The target was the secretion system C-terminal sorting domain-containing protein from Poribacteria bacterium.

Target sequence, possibly a single domain: MSSETVYNYPNPFRSSQGTTFRYVANEEVEEITVQIFNLNGEPIGILRRNGDGDIKWPNPDLNFGLYVYQMEVQLGTGQTRTFQRLLQVE

Starting nanobody, numbered sequentially: QVQLVESGGGSVQAGGSLRLSCAASGYTSSIVLMGWFRQAPGKEREGVAALITEDSQTYYADSVKGRFTVSLDNAKNTVYLQMNSLKPEDTALYYCAALTARRIGPGLSSRKMYWGQGTQVTVSA

Predicted structure:
Amino acid sequence: MSSETVYNYPNPFRSSQGTTFRYVANEEVEEITVQIFNLNGEPIGILRRNGDGDIKWPNPDLNFGLYVYQMEVQLGTGQTRTFQRLLQVE
Amino acid sequence: QVQLVESGGGSVQAGGSLRLSCAASGYTSSIVLMGWFRQAPGKEREGVAALITEDSQTYYADSVKGRFTVSLDNAKNTVYLQMNSLKPEDTALYYCAALTARRIGPGLSSRKMYWGQGTQVTVSA
């Protein structure tokens, strides 16, 4: 599986719409953590979920612009996978 | 811990092209994003184009889509900005930027943005 299995939708999104983070794989997932950063590197949000599934962020209070998020997936095997993606607020 | 060296700026007539380069050195394995920002006199610094170094996901400001292309040479740790069909409103000081990441706990990382000194792009009508 490639980076296409980690994304958010909609992207871009209006802050009032919110967005949903998705991890897709054929693996047992223990936990998913999404941490969001502005381009100064400041953390601006963190979302966690036990098990696999979507992570909804319905009401972020964000200005328009470009952000980065990290998704970290803790697998049932004990392994951790980490992904970096762009997040665009319009 | 990361140094960025920009080149390729200059003056050009409207409709012309320029290619900016930015070579990263130092602790480059921690870089997760490289990109280009610009600041015109009296305006705030704005993002122009960026990419995630791991998998080439890209971003372009609406004002440059279709005209500018960002690319990365991983072997040289160098990001490029190909600027075509330049307009006077593209006149600005262009900065290379690199965002690093360091894991600090389960699901958590810290970030730091490094900046180049900027290279001037001037587009004459």

All structures and outcomes here were computed predictions, and none came from an experiment.

In round 1, P106R with M113P was predicted to hold the target more tightly than the starting design. In CDR3, P106 had offered only a backbone hydrogen bond to target R48. Arginine kept it, formed salt bridges with target E30 and E31 and lay against Q74, which plausibly outweighed having R48's like charge nearby. Position 113 moved from target L39 to N40. The pair became the current lead.

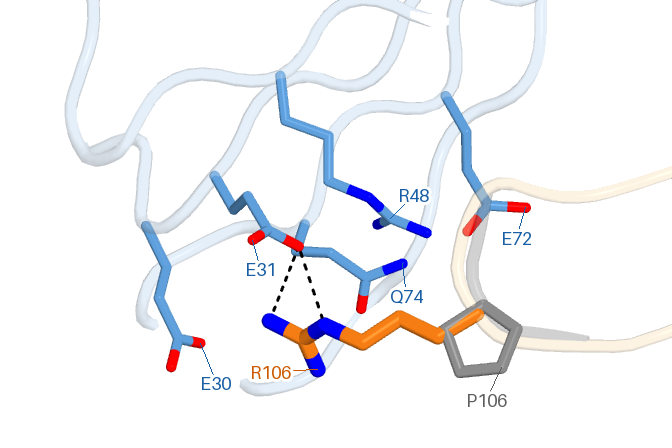
P106R near target E30, E31, R48 and Q74, with the old side chain gray, the new one orange and target residues blue. These views use one predicted model apiece and draw its polar contacts as dashes; only those that persist from model to model count as bonds in the text.

Predicted affinity after L99Y and S109G, in round 2, stood far below that of the current lead. No reliable pose emerged. Glycine removed the CDR3 hydroxyl that had bonded to target Q70, and tyrosine may have been too large where L99 had grazed target L39 and V68.

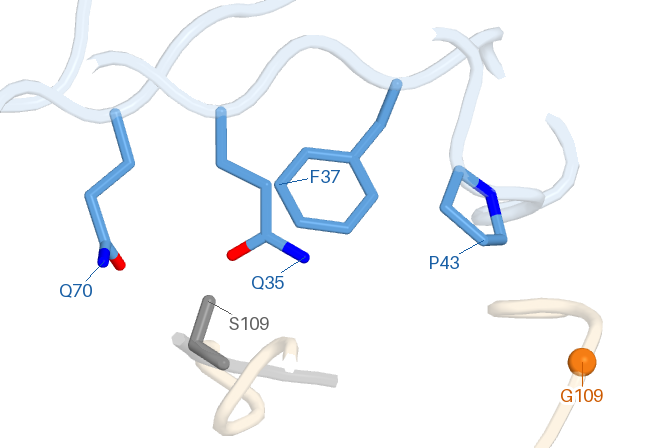
S109G, overlaid on the earlier pose, near target Q35, F37 and Q70.

The computed consequence of Y59R and R111Q in round 3 was roughly preserved binding. In CDR2, R59 still covered target L66, reached N11 and L86, and hydrogen-bonded to Q88. Q111 stayed against target F37 and G41 but lost the bond to Q84, suggesting that position 111 did not need a charge. Neither substitution was kept.

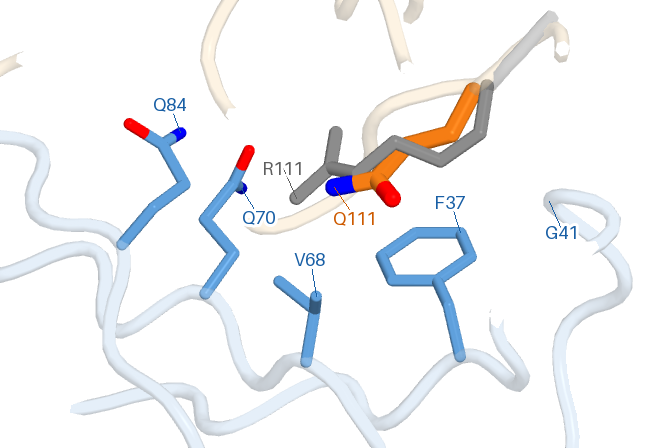
R111Q beside target F37, G41 and Q84.

Round 4 combined I52N, T58K and S109T, and predicted binding fell sharply. I52 in CDR2 had rested across target Q84, R85 and L86, whereas asparagine made just a hydrogen bond to the Q84 backbone. T109 retained serine's bonds and position 58 remained peripheral, so the lost hydrophobic cover seemed the likeliest cause.

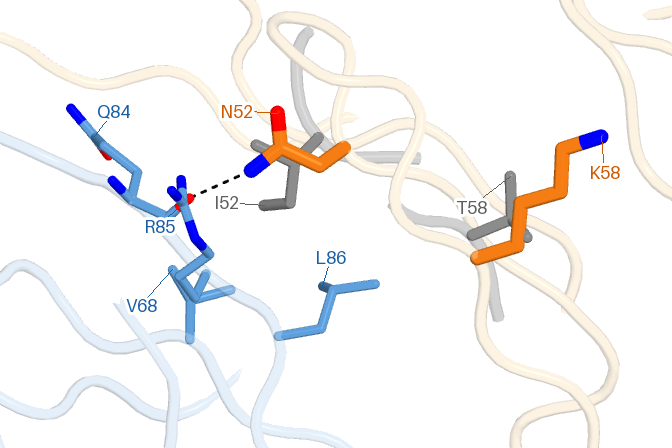
I52N and T58K near target Q84, R85 and L86.

The round 5 mutant carried D55G, R106S and G107L, and its modeled binding was greatly diminished. There was no dependable pose. The substitutions removed the side chains that paired with target R85, E30 and E31, and added bulk where the G107 backbone had bonded to target E72.

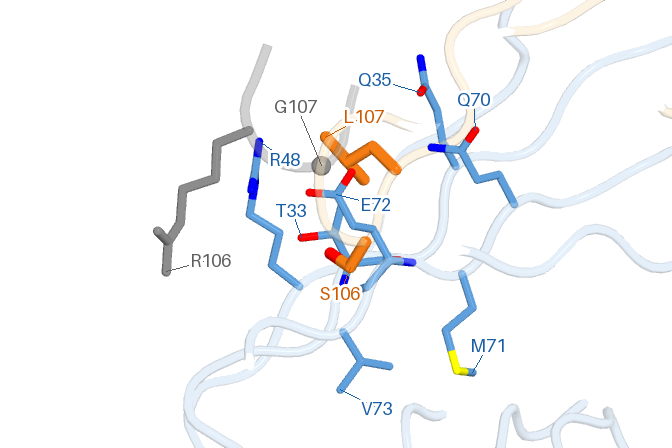
R106S and G107L, overlaid on the earlier pose, near target T33, R48 and E72.

Modeling of round 6 suggested that, with T58K, S110G and R111M, the binder gained affinity. M111 gave up arginine's hydrogen bond to target Q84 and its contact with G41, and settled against F37 and V68. A flexible nonpolar chain would suit that hydrophobic patch. K58 and G110 only brushed the target, though their contributions could not be separated. All three entered the current lead.

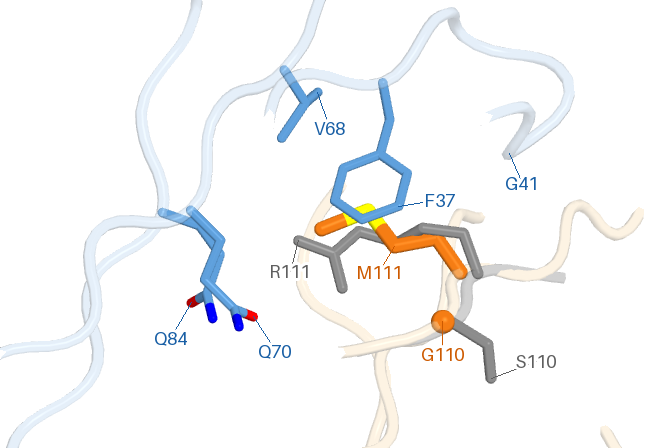
R111M and S110G near target F37, V68 and Q84.

With I52N, L108Y and S109F, the round 7 binder was expected to hold the target more weakly. Y108 gained contacts with target I46 and R48, and F109 with F37 and T82. These apparently did not repay the loss of serine's hydrogen bond to target Q70 and of isoleucine's broad contact along Q84 to L86.

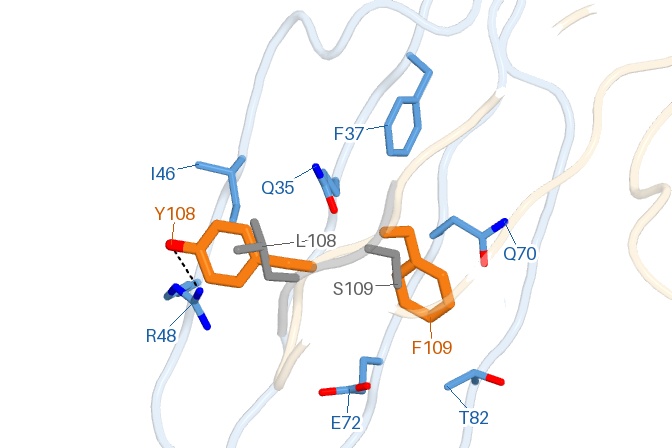
S109F and L108Y among target F37, I46, R48 and Q70.

Computed affinity after G107Q and L108V, in round 8, lay below the current lead's. Q107 lost the backbone bond to target E72, and V108 only skimmed Q35. The salt bridges from binder R103 and R106 also vanished, as though the surrounding loop had shifted.

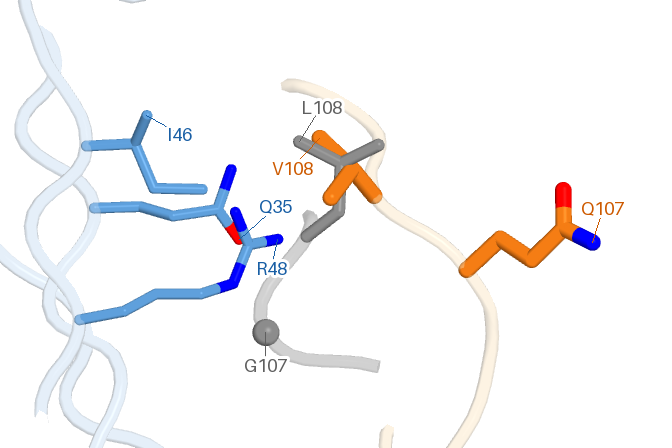
G107Q and L108V near target Q35, I46 and R48, with the old binder overlaid on the new pose.

In round 9, the predicted consequence of I52Q and S109N was much weaker binding. N109 preserved the hydrogen bonds to target Q35 and Q70. Q52, however, traded isoleucine's packing for a hydrogen bond to target R85, and binder Q57 came away from L86. A polar residue at 52 again seemed a poor anchor for CDR2.

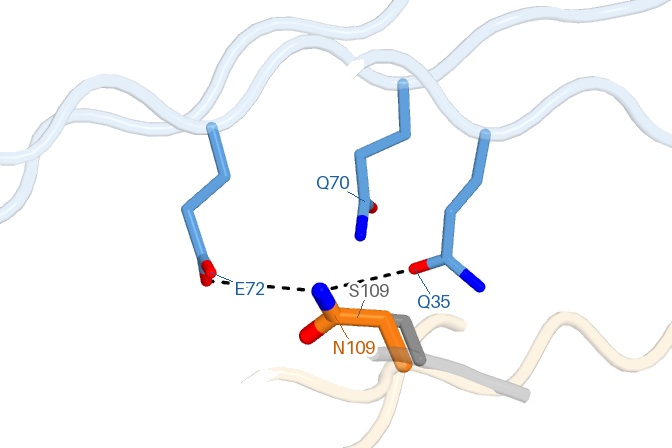
S109N beside target Q35, Q70 and E72.

After V32N and G107D in round 10, modeled binding was greatly reduced. No pose could be trusted. V32 in CDR1 had leaned on target Q84, and aspartate at 107 would have brought negative charge close to target E72, so either change could have hurt.

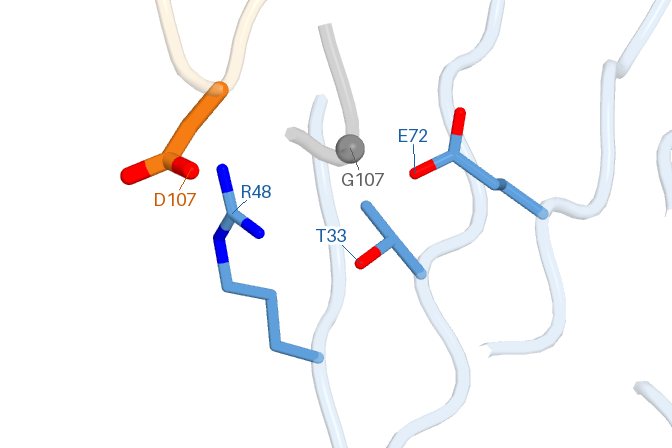
G107D, overlaid on the earlier pose, near target T33, R48 and E72.

Round 11's mutant, with Y59V, G107W and P113S, had severely diminished predicted binding. It too lacked a credible pose. Tryptophan may have crowded the loop's approach to target E72, but the residues covering target L66, Q88 and N40 had changed as well.

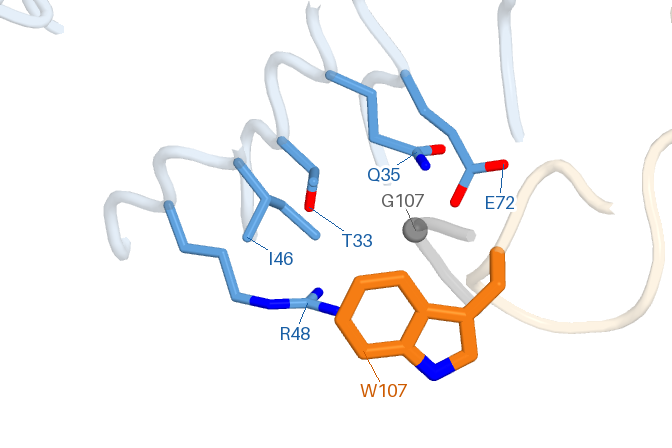
G107W, overlaid on the earlier pose, near target Q35, R48 and E72.

For L99Y, G110S and M111E in round 12, modeling indicated a large loss of affinity. The complex could not be placed with confidence. Binder L99 and M111 had together covered target F37, L39 and V68, where a carboxylate would probably be costly to bury.

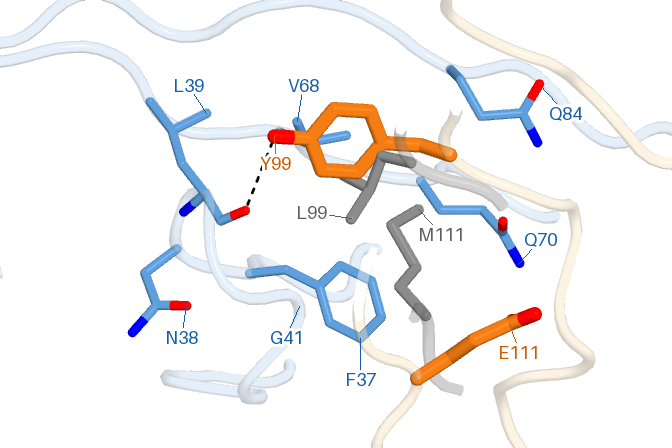
L99Y and M111E near target F37, L39 and V68.

Given Q57W, L108T and S109D, the round 13 design was predicted to grip far more weakly. W57 still touched target L86 but lacked glutamine's bond to its backbone. D109 lost the bonds to target Q35 and Q70, T108 made no lasting contact, and salt bridges to E30 and E72 broke. Both CDR2 and CDR3 appeared to have loosened.

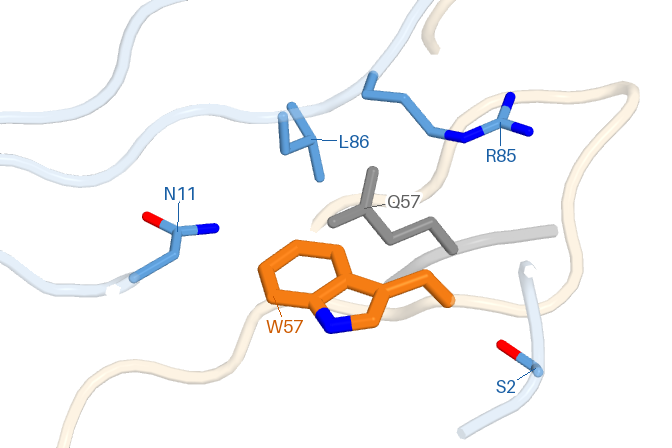
Q57W near target N11, R85 and L86.

Expected affinity after L99Q and G107P, in round 14, fell far short of the current lead's. Q99 exchanged nonpolar contact with target L39 and V68 for a hydrogen bond to the L39 backbone. Proline, which has no amide hydrogen and restricts the backbone, lost the bond to target E72, and binder R106 left E30 and Q74.

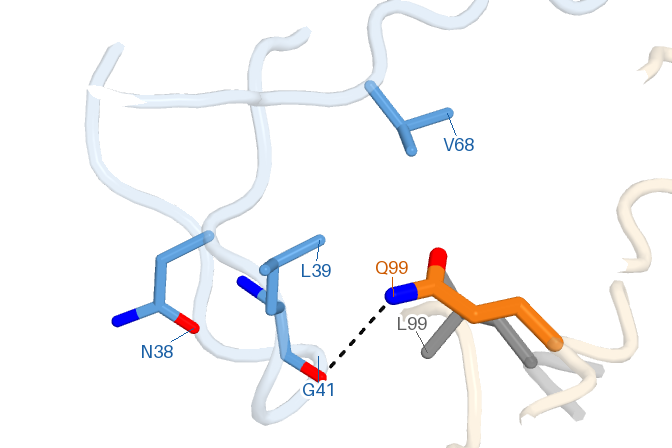
L99Q beside target L39, G41 and V68.

The modeled result of Q57F and S109L in round 15 was greatly weakened binding. The new side chains lay against target L86 and against F37 and Q70, respectively, but neither could hydrogen-bond. Added hydrophobic surface was apparently no replacement for the bonds to the L86 backbone and to Q70.

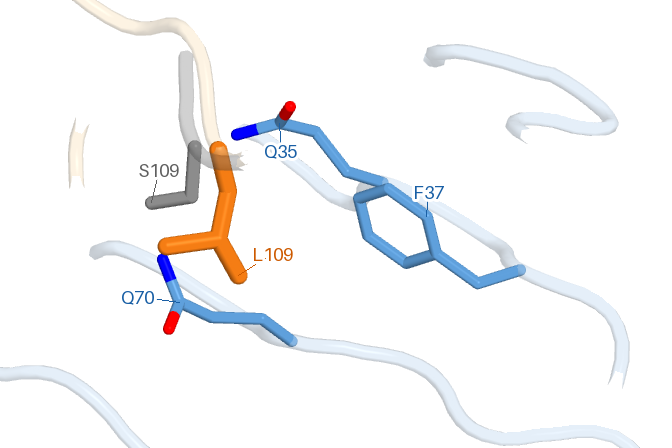
S109L beside target Q35, F37 and Q70.

Following G105R, R106Q and G107I in round 16, predicted binding declined. None of the three new residues held a stable contact, and binder R103 lost its salt bridge to target E72. Moving the arginine one position earlier did not recover the pairing with target E30 and E31.

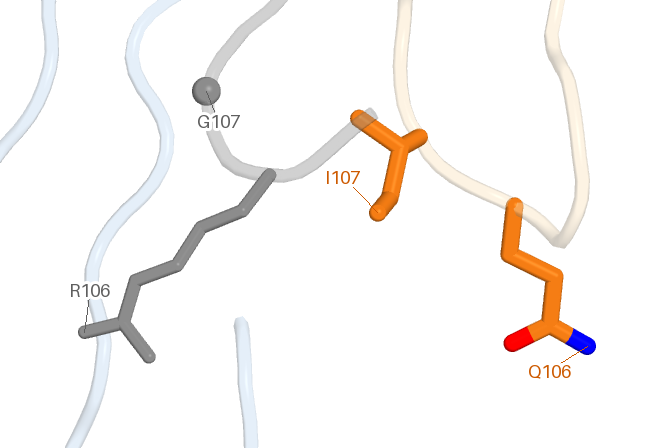
R106Q and G107I, with the old binder overlaid on the new pose and no target residue close enough to draw.

The round 17 mutant bore Y59L and R106T, and its computed binding was diminished. L59 kept target L66 and traded Q88 for L86 and L87, while T106 lost touch with the target. The missing salt bridges to E30 and E31 were the more obvious explanation.

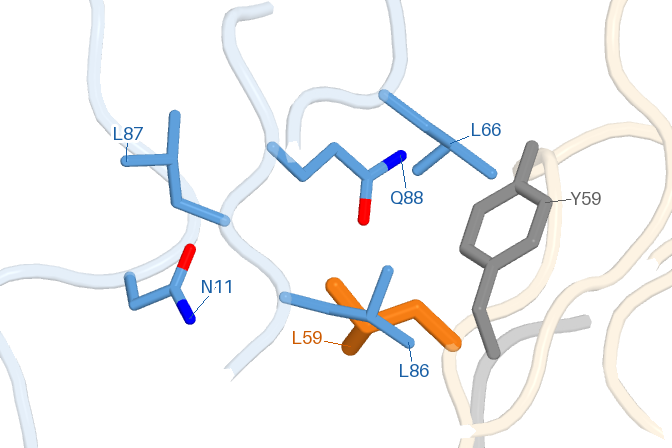
Y59L among target L66, L86, L87 and Q88.

Modeling suggested that, upon E54S and D55N in round 18, the binder gained affinity. The contacts did not explain this. Both CDR2 acids had formed salt bridges with target R85, and E54 had also engaged F83 and the Q84 backbone, whereas their neutral replacements hardly met the target. Both were carried forward.

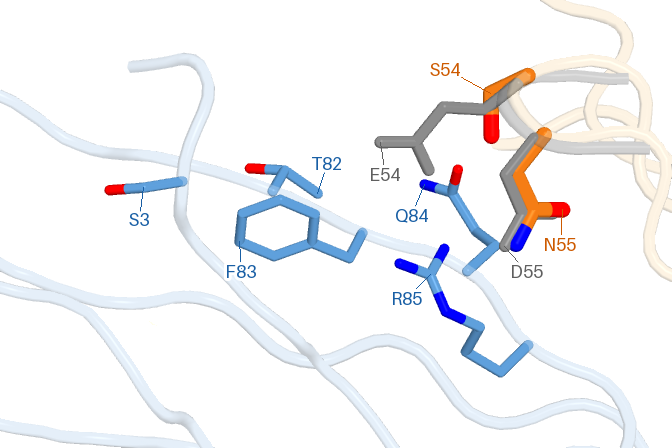
E54S and D55N near target F83, Q84 and R85.

With L33Y and Y59R, the round 19 binder was predicted to hold the target far more weakly. No convincing pose was found. Y59R had been tolerated alongside R111Q in an earlier background, so suspicion fell on the larger ring at CDR1 position 33, where leucine had just reached target L39 and L86.

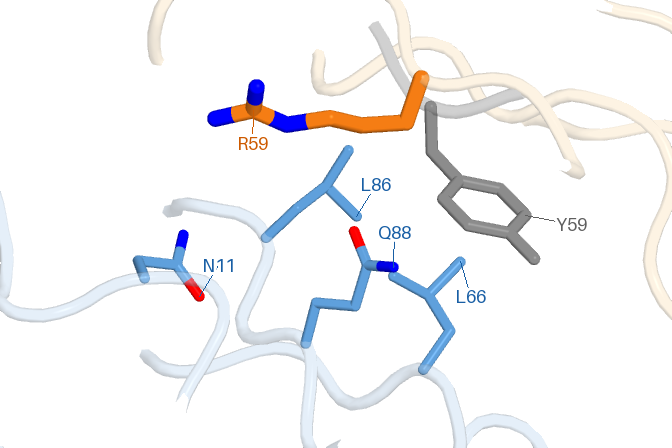
Y59R, overlaid on the earlier pose, near target L66, L86 and Q88.

The best design overall came from round 18 and carried E54S, D55N, T58K, P106R, S110G, R111M and M113P. It had a confidently modeled interface and was predicted to bind far better than the starting nanobody.

Final sequence: QVQLVESGGGSVQAGGSLRLSCAASGYTSSIVLMGWFRQAPGKEREGVAALITSNSQKYYADSVKGRFTVSLDNAKNTVYLQMNSLKPEDTALYYCAALTARRIGRGLSGMKPYWGQGTQVTVSA

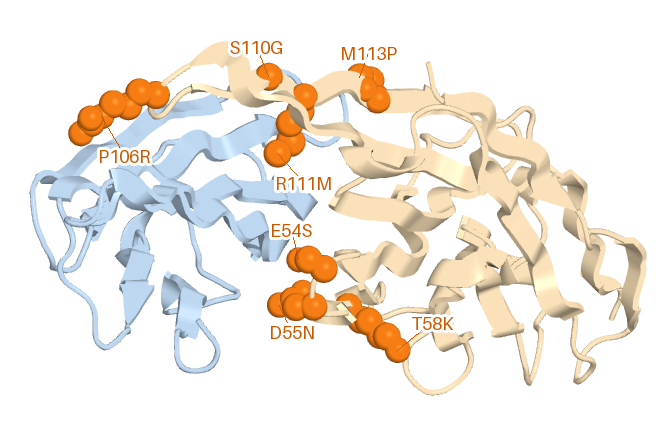
The final complex, with the target pale blue, the binder pale orange and the substituted side chains as orange spheres.

Substitutions always came in groups, so preferences at single positions remained inferences. The predictions favored nonpolar cover on the target's strands: binder L99 and M111 over target F37, L39 and V68, and binder I52 along target Q84 to L86. Binder V32, framework F37, Y59 and P113 completed that cover. They also favored well-placed polar groups, with binder R103 and R106 facing target E72, E30 and E31, a small S109 bonding to target Q35 and Q70, and Q57 bonding to the target L86 backbone. Neutral residues at 54 and 55 were preferred to the acids opposite target R85.

The predictions argued against replacing binder G107 or S109, since every variant that did so fared worse. They likewise disfavored polar residues at 52, tyrosine or glutamine at 99, aromatics at 57 and loss of the arginine at 106.